Interviewer: The target is aldoketomutase from a Rhodospirillaceae bacterium: MADGNGGMRIRHTMIRVSDLRRSIEFYTQLLGMDLMRTRENEARGERVAYVGYGNEYSNHALELVEMMVPPDEYVHGNTYGHVALLVPSVEEMSAELKKAGVEFVLEPHSPRPDNPNLIAFIRDPDGYEVELTERG

The starting design is a 94-residue minibinder: MRRLLALAMWLFRRAANKVVSKAIEEYRARGGAKSEEERRRFLEELFRELDRVIDEKLEEARERFPDGEVTDEDVEEVKRALRRNAEEVLRSLR

Here is the predicted structure of the unmutated complex.
Amino acid sequence: MADGNGGMRIRHTMIRVSDLRRSIEFYTQLLGMDLMRTRENEARGERVAYVGYGNEYSNHALELVEMMVPPDEYVHGNTYGHVALLVPSVEEMSAELKKAGVEFVLEPHSPRPDNPNLIAFIRDPDGYEVELTERG
Amino acid sequence: MRRLLALAMWLFRRAANKVVSKAIEEYRARGGAKSEEERRRFLEELFRELDRVIDEKLEEARERFPDGEVTDEDVEEVKRALRRNAEEVLRSLR
């Protein structure tokens, strides 16, 4: 809710996905996000799902958009980076994600020699990188 | 929230989310609900399954978490939150 900025916040970040069901499974079943809602926009030819931690009313959502008529391929380019998720334990969660077959771009490690907090980078089903990070 | 509690909650939500995902597939495959009564019965069955899965996962995880880190009250709060989310998701489908 309000935290001194009048209730303004980043509401969602959209990424396009090739298979909405597959992406929903990744973010909810592997990363533990809630499926907040779904919708279809026939006028724009989109199937949409919103995922995130907690309710959409007060928490950031990833907006997953599948085109009903997909292009031959999606081109990510070299400009988008990643979303970072604050998690309770990078080591413990990474162990569970490895059991589930999740691809790691970078294994759990300390980003600096004197930082006890770990980070890791994984890849979602469409190749989007997701950073797992601990409170530092 | 303590780190171990948050990790336990993450594990519980992952398990519950599999149940919800399967329920959504079933709901869509039957063409939704033909009446409010049918929708309510579907939700009640989903709620029971969610509760069952959380109880099962808590039992499986007891060796992993020290006594007192996850209380009965914490579990009930998770169950209530998962029920609310499941109901909201189904509403968004129709």

Where do they meet?

Designer: The site spans the target's Thr28 to Asp34 and Pro88 to Ala100, with Arg21 at one edge. Binder helix 1 supplies most contacts, helped by helices 2 and 3. All structures and binding effects here are computed from models, not measured.

Interviewer: Would L7R+E88S make the binder worse or better?

Designer: Worse, by prediction. Leu7 on binder helix 1 rests against target Glu92, while binder Glu88 only grazes target Met36. The mutant cannot be placed reliably, so its contacts are unknown.

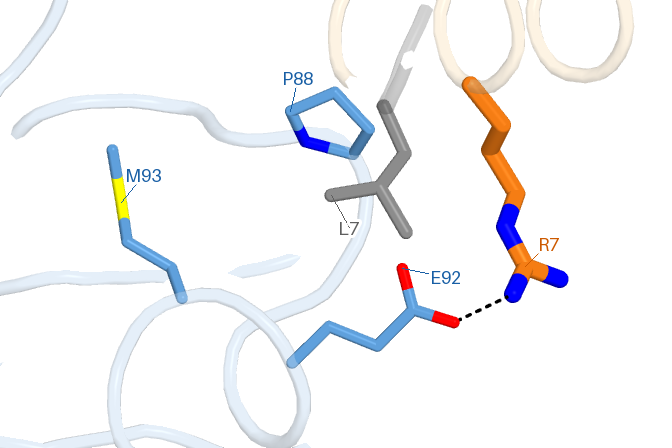
L7R, with the old side chain gray, the new one orange, and target Pro88, Glu92 and Met93 blue. Here and below, any dashes link polar atoms that lie close in one sampled model; the text goes by what most predictions agree on, which may be fewer bonds.

Interviewer: Does R13Y+R64N bind more tightly than the start?

Designer: No, predicted binding is far weaker. Binder Arg13 forms a salt bridge with target Asp34, and Arg64 on helix 2 pairs with target Glu92 and Glu96. No dependable structure emerges, plausibly because neutral replacements cannot balance those acids.

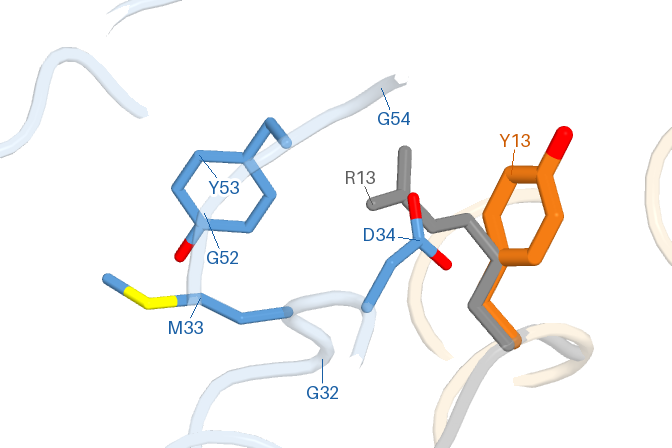
R13Y beside target Gly32, Met33 and Asp34.

Interviewer: What's the outcome of W10Y+E25D?

Designer: A predicted improvement, and both helix 1 substitutions are kept. Trp10 hydrogen-bonds to the backbone of target Leu31; the smaller Tyr10 bonds to that of Leu30 and nestles against target Leu31, Gly32 and Met93. Binder Glu25 sits near the target's own Glu25, whereas Asp25 pairs with target Arg21. Either the ring's fit or the trade of repulsion for attraction could be responsible.

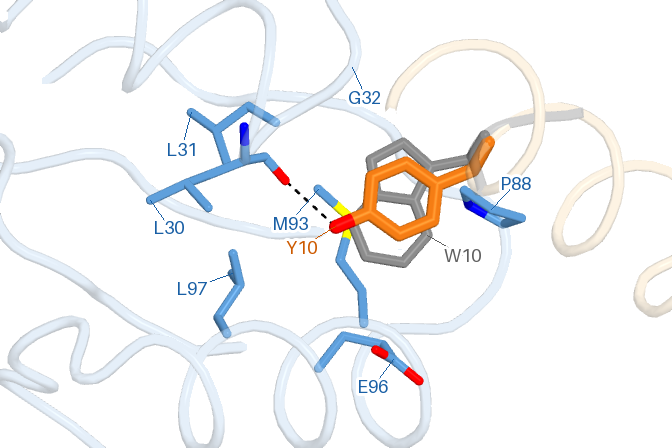
W10Y among target Leu30, Leu31, Gly32 and Met93.

Interviewer: Would R3Q+A6M+L93F hurt or help that design?

Designer: It hurts greatly in the prediction. Early in binder helix 1, Arg3 hydrogen-bonds to target Ser89 and Ala6 lies against target Pro88; binder Leu93 just brushes target Thr38. Methionine may be too bulky where alanine fits, but the mutant's placement is too uncertain to tell.

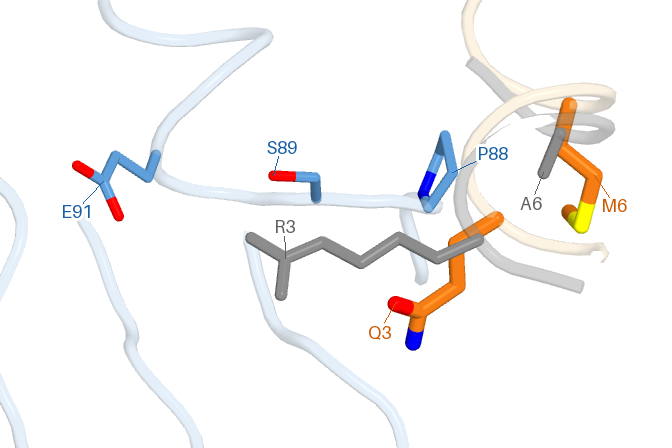
R3Q and A6M near target Pro88, Ser89 and Glu91.

Interviewer: Does A16K+I24Y bind more tightly than the best design so far?

Designer: No, modelled binding is much weaker. On helix 1, Lys16 gains a salt bridge to target Asp34 that alanine lacks, and Tyr24 loses isoleucine's faint touch on target Leu35. Meanwhile, binder Asn85 and Ser92 lose hydrogen bonds to the target backbone, so the new bridge may come at the expense of existing contacts.

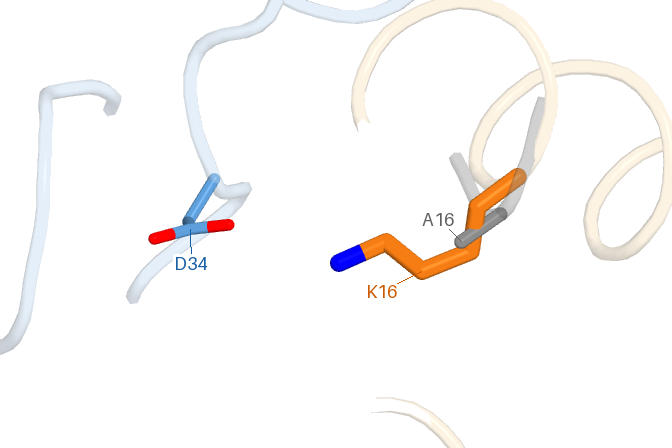
A16K beside target Asp34.

Interviewer: What comes of R13K+R14Q+N85F?

Designer: A large predicted reduction. Binder Arg13 pairs with target Asp34, Arg14 holds the target's Gln29 backbone and Glu96, and Asn85 on helix 3 bonds to the target's Leu35 backbone. The mutant has no trustworthy arrangement, perhaps because these polar anchors all change together.

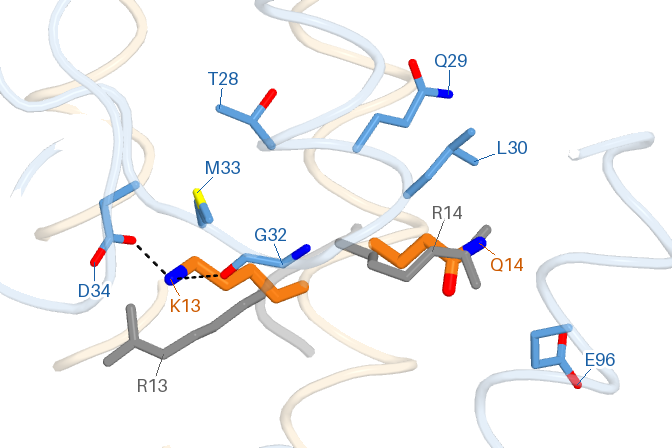
R14Q and R13K near target Gln29, Asp34 and Glu96.

Interviewer: Would Y10W+K18R+V89F be worse or better?

Designer: Worse, as computed. Tryptophan shifts the backbone hydrogen bond from target Leu30 back to Leu31. Binder Arg18 and Phe89 keep their predecessors' contacts with target Gln29 and Leu35, while binder Asn85 loses its backbone bond. That fits a preference for Tyr10 without isolating it.

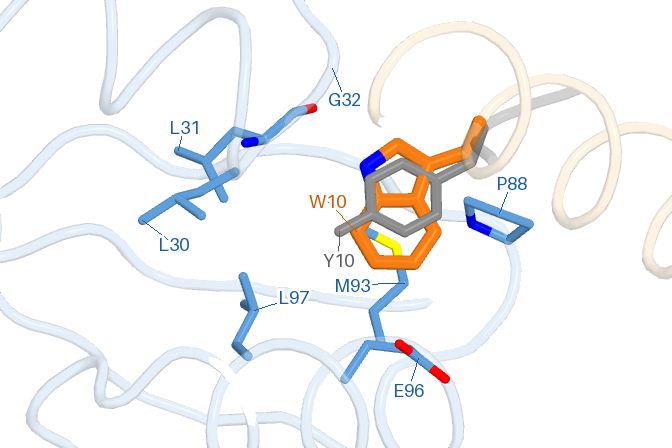
Y10W among target Leu30, Leu31, Met93 and Glu96.

Interviewer: Does L7H+Y10M tighten binding?

Designer: No, it is expected to be far weaker. Histidine puts a more polar group where Leu7 meets target Glu92, and methionine lacks Tyr10's hydroxyl for bonding to target Leu30. Either could matter, as the new contacts are unresolved.

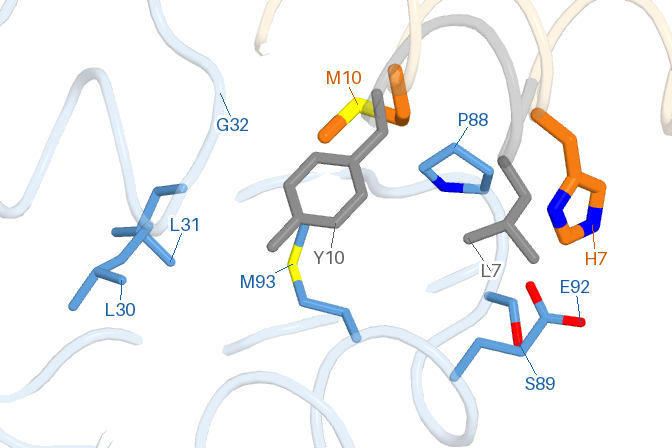
Y10M and L7H near target Leu30, Glu92 and Met93.

Interviewer: What's the result of I24Y+F47N?

Designer: A predicted reduction. Binder position 24 trades a glancing contact with target Leu35 for one with Arg21, and position 47 on helix 2 has no stable target contact either way. Binder Arg14 and Ser92 lose hydrogen bonds to the target backbone, suggesting an indirect effect.

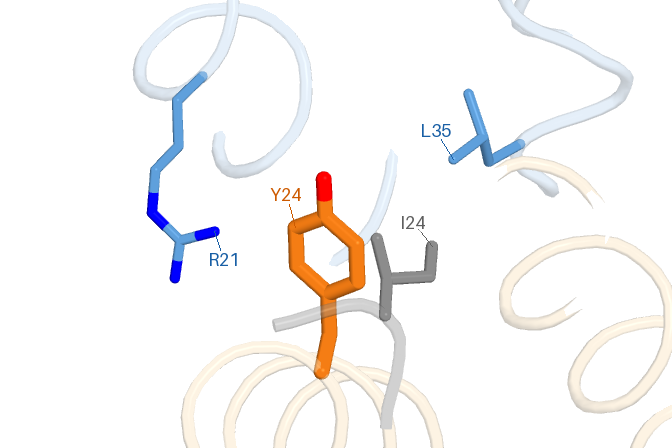
I24Y with target Arg21 and Leu35.

Interviewer: Would R3M+V89I weaken or strengthen binding?

Designer: Weaken it sharply, by prediction. Methionine cannot reproduce Arg3's hydrogen bond to target Ser89, and isoleucine adds bulk where binder Val89 meets target Leu35. Without a reliable model of the mutant, the cause stays open.

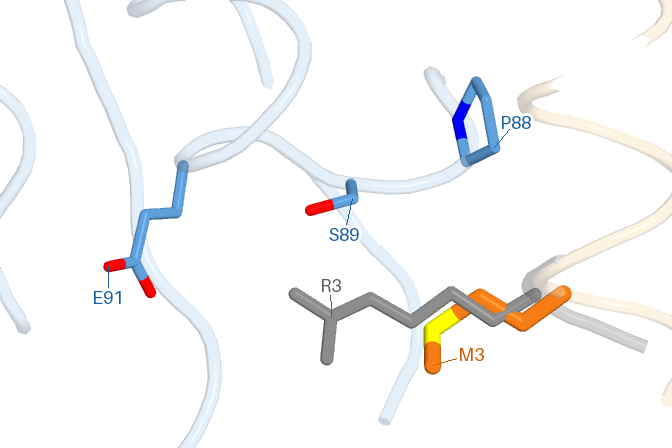
R3M near target Pro88, Ser89 and Glu91.

Interviewer: Does L7F+N85K+S92E bind more tightly?

Designer: Yes, in the prediction, and all three carry forward. Phe7 keeps leucine's contact with target Glu92. On helix 3, Lys85 exchanges asparagine's backbone bond for a salt bridge with target Asp34, while the binder's new Glu92 gives up serine's contacts with target Arg37 and Thr38. The larger ring or the added charge pair may outweigh those losses.

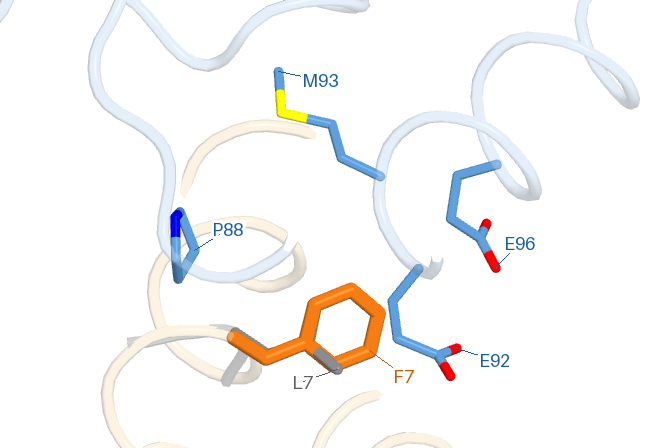
L7F beside target Pro88, Glu92, Met93 and Glu96.

Interviewer: What does A61L+V78A do?

Designer: It improves predicted binding, giving the best design so far. These positions, on helices 2 and 3, make no lasting target contact before or after. However, binder Phe7 now also reaches target Glu96, and binder Glu60 no longer sits close to that acid. Adjusted packing within the binder might explain this.

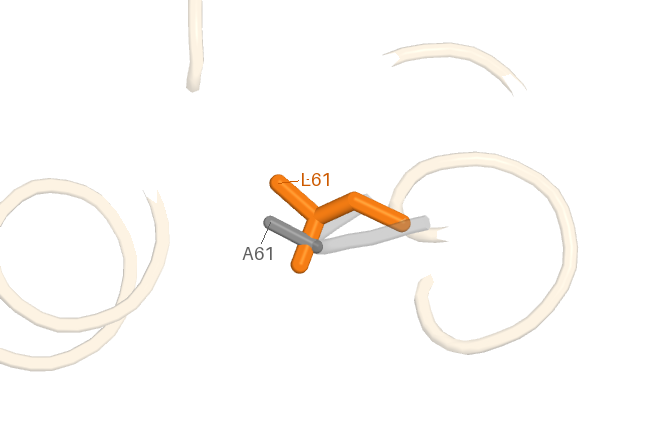
A61L, with no target residue close enough to draw.

Interviewer: Would adding S21L+F47N be worse or better?

Designer: Neither, as modelled, so it is not kept. On helix 1, Ser21 skims target Arg21 and Gln29, whereas Leu21 settles against target Arg21, Ile24 and Glu25. Position 47 stays off the interface, and binder Asn17 loses contact with target Gln29. More contact at this edge brings no evident net gain.

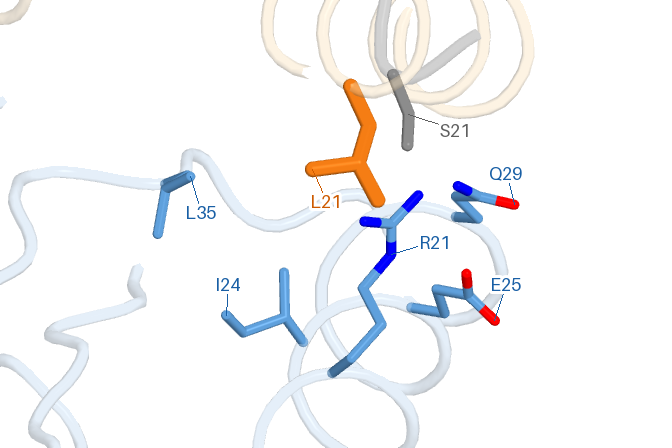
S21L near target Arg21, Ile24, Glu25 and Gln29.

Interviewer: Does S21L+I24Y+F65Y bind more tightly than the best design so far?

Designer: No, predicted binding is essentially unchanged. Leu21 makes the same new contacts, and Tyr24 only grazes target Thr38. In a binder loop, Tyr65 hydrogen-bonds to target Glu92 where Phe65 leans on it, possibly an even exchange.

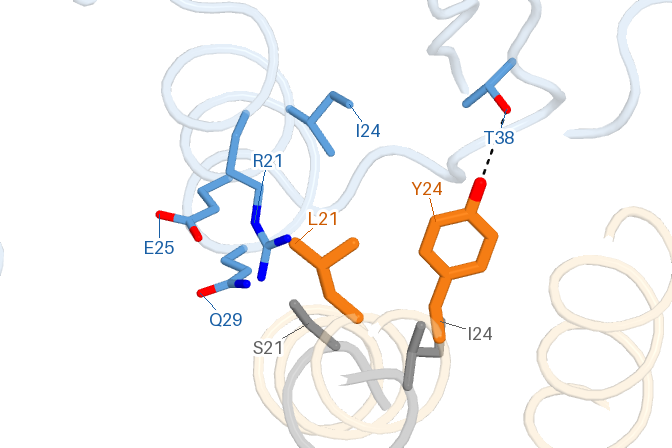
S21L and I24Y near target Arg21, Ile24, Glu25 and Thr38.

Interviewer: What's the outcome of V19A+I24Y+F47N?

Designer: No meaningful predicted shift. None of these binder positions holds the target steadily, before or after. Since I24Y+F47N is unfavorable in the earlier design, its effect seems to depend on the surrounding sequence.

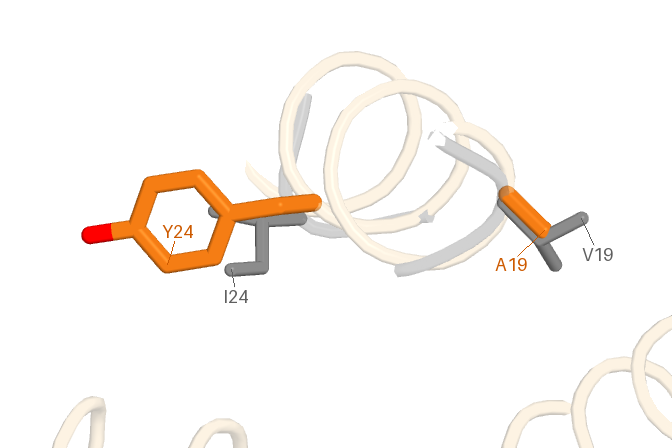
V19A and I24Y, with no target residue close enough to draw.

Interviewer: Would R3Y+Y10H+R13W make binding worse or better?

Designer: Far worse, by prediction. Binder Arg3 contacts target Pro88, Tyr10 bonds to the target's Leu30 backbone, and Arg13 holds target Gly32 and Asp34. The mutant's position is uncertain, but histidine has less reach than tyrosine, and tryptophan cannot form a salt bridge.

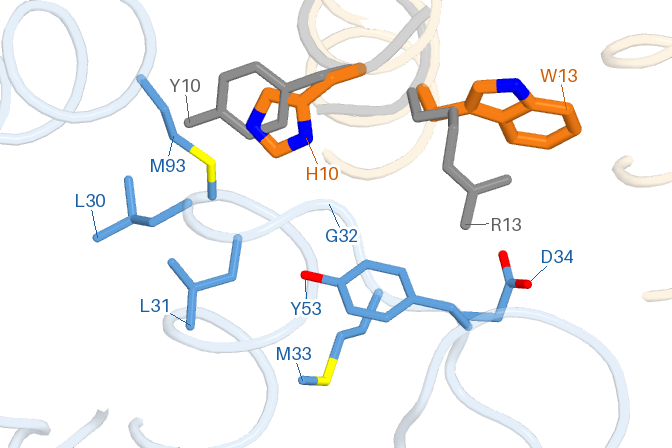
Y10H and R13W laid onto the earlier design's pose, near target Leu30, Gly32 and Asp34.

Interviewer: Does F7L+R14E bind more tightly?

Designer: No, computed binding is much weaker. Binder Phe7 covers target Glu92 and Glu96, while Arg14 bonds to the target's Gln29 backbone. No convincing complex emerges. Leucine serves at position 7 in earlier designs, so I suspect the charge reversal near an acidic surface, though it is not isolated.

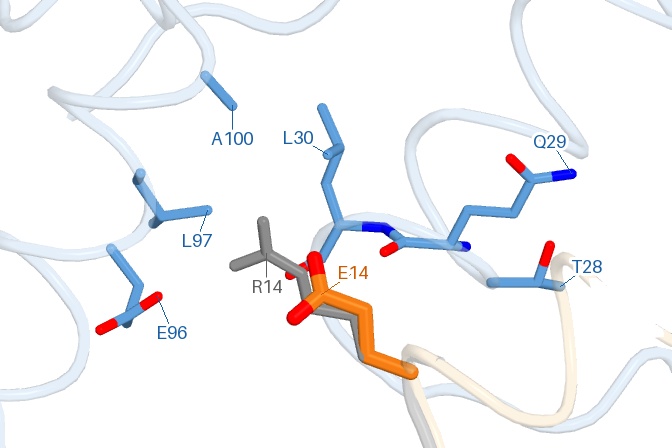
R14E laid onto the earlier design's pose, near target Gln29, Leu30 and Glu96.

Interviewer: Which design is best overall?

Designer: The one carrying L7F+W10Y+E25D+A61L+V78A+N85K+S92E, predicted to bind far better than the start, with a confidently modelled interface: MRRLLAFAMYLFRRAANKVVSKAIDEYRARGGAKSEEERRRFLEELFRELDRVIDEKLEELRERFPDGEVTDEDVEEAKRALRRKAEEVLRELR

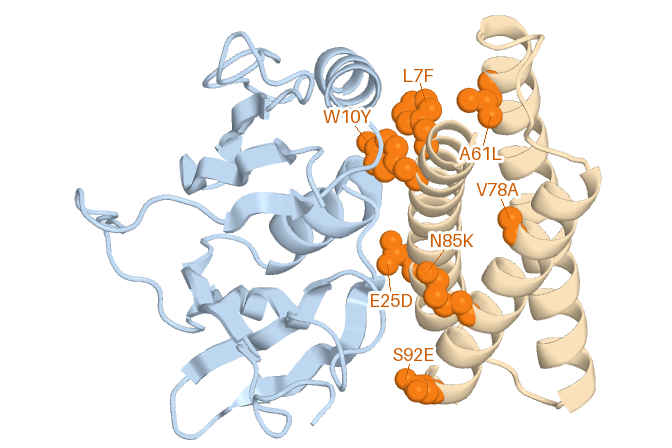
The final complex, with the target pale blue, the binder pale orange, and side chains that differ from the start as orange spheres.

Interviewer: What does this target want from a binder?

Designer: The predictions favor a helix that combines aromatic contact with hydrogen bonds to the target backbone. Binder Phe7 and Tyr10 lie against the target helix bearing Glu92, Met93 and Glu96, while Tyr10, Arg13, Arg14 and Asn17 bond to the backbone between target Thr28 and Met33. Binder Arg3 and a small Ala6 meet target Pro88.

They also favor matched charges: binder Arg13 and Lys85 at target Asp34, binder Arg64 at target Glu92, and binder Asp25 at target Arg21. They disfavor mutants that replace those arginines or Tyr10, and show no gain from mutants with extra bulk at binder positions 21 and 24. Because the substitutions come in groups, each single-position preference remains an inference.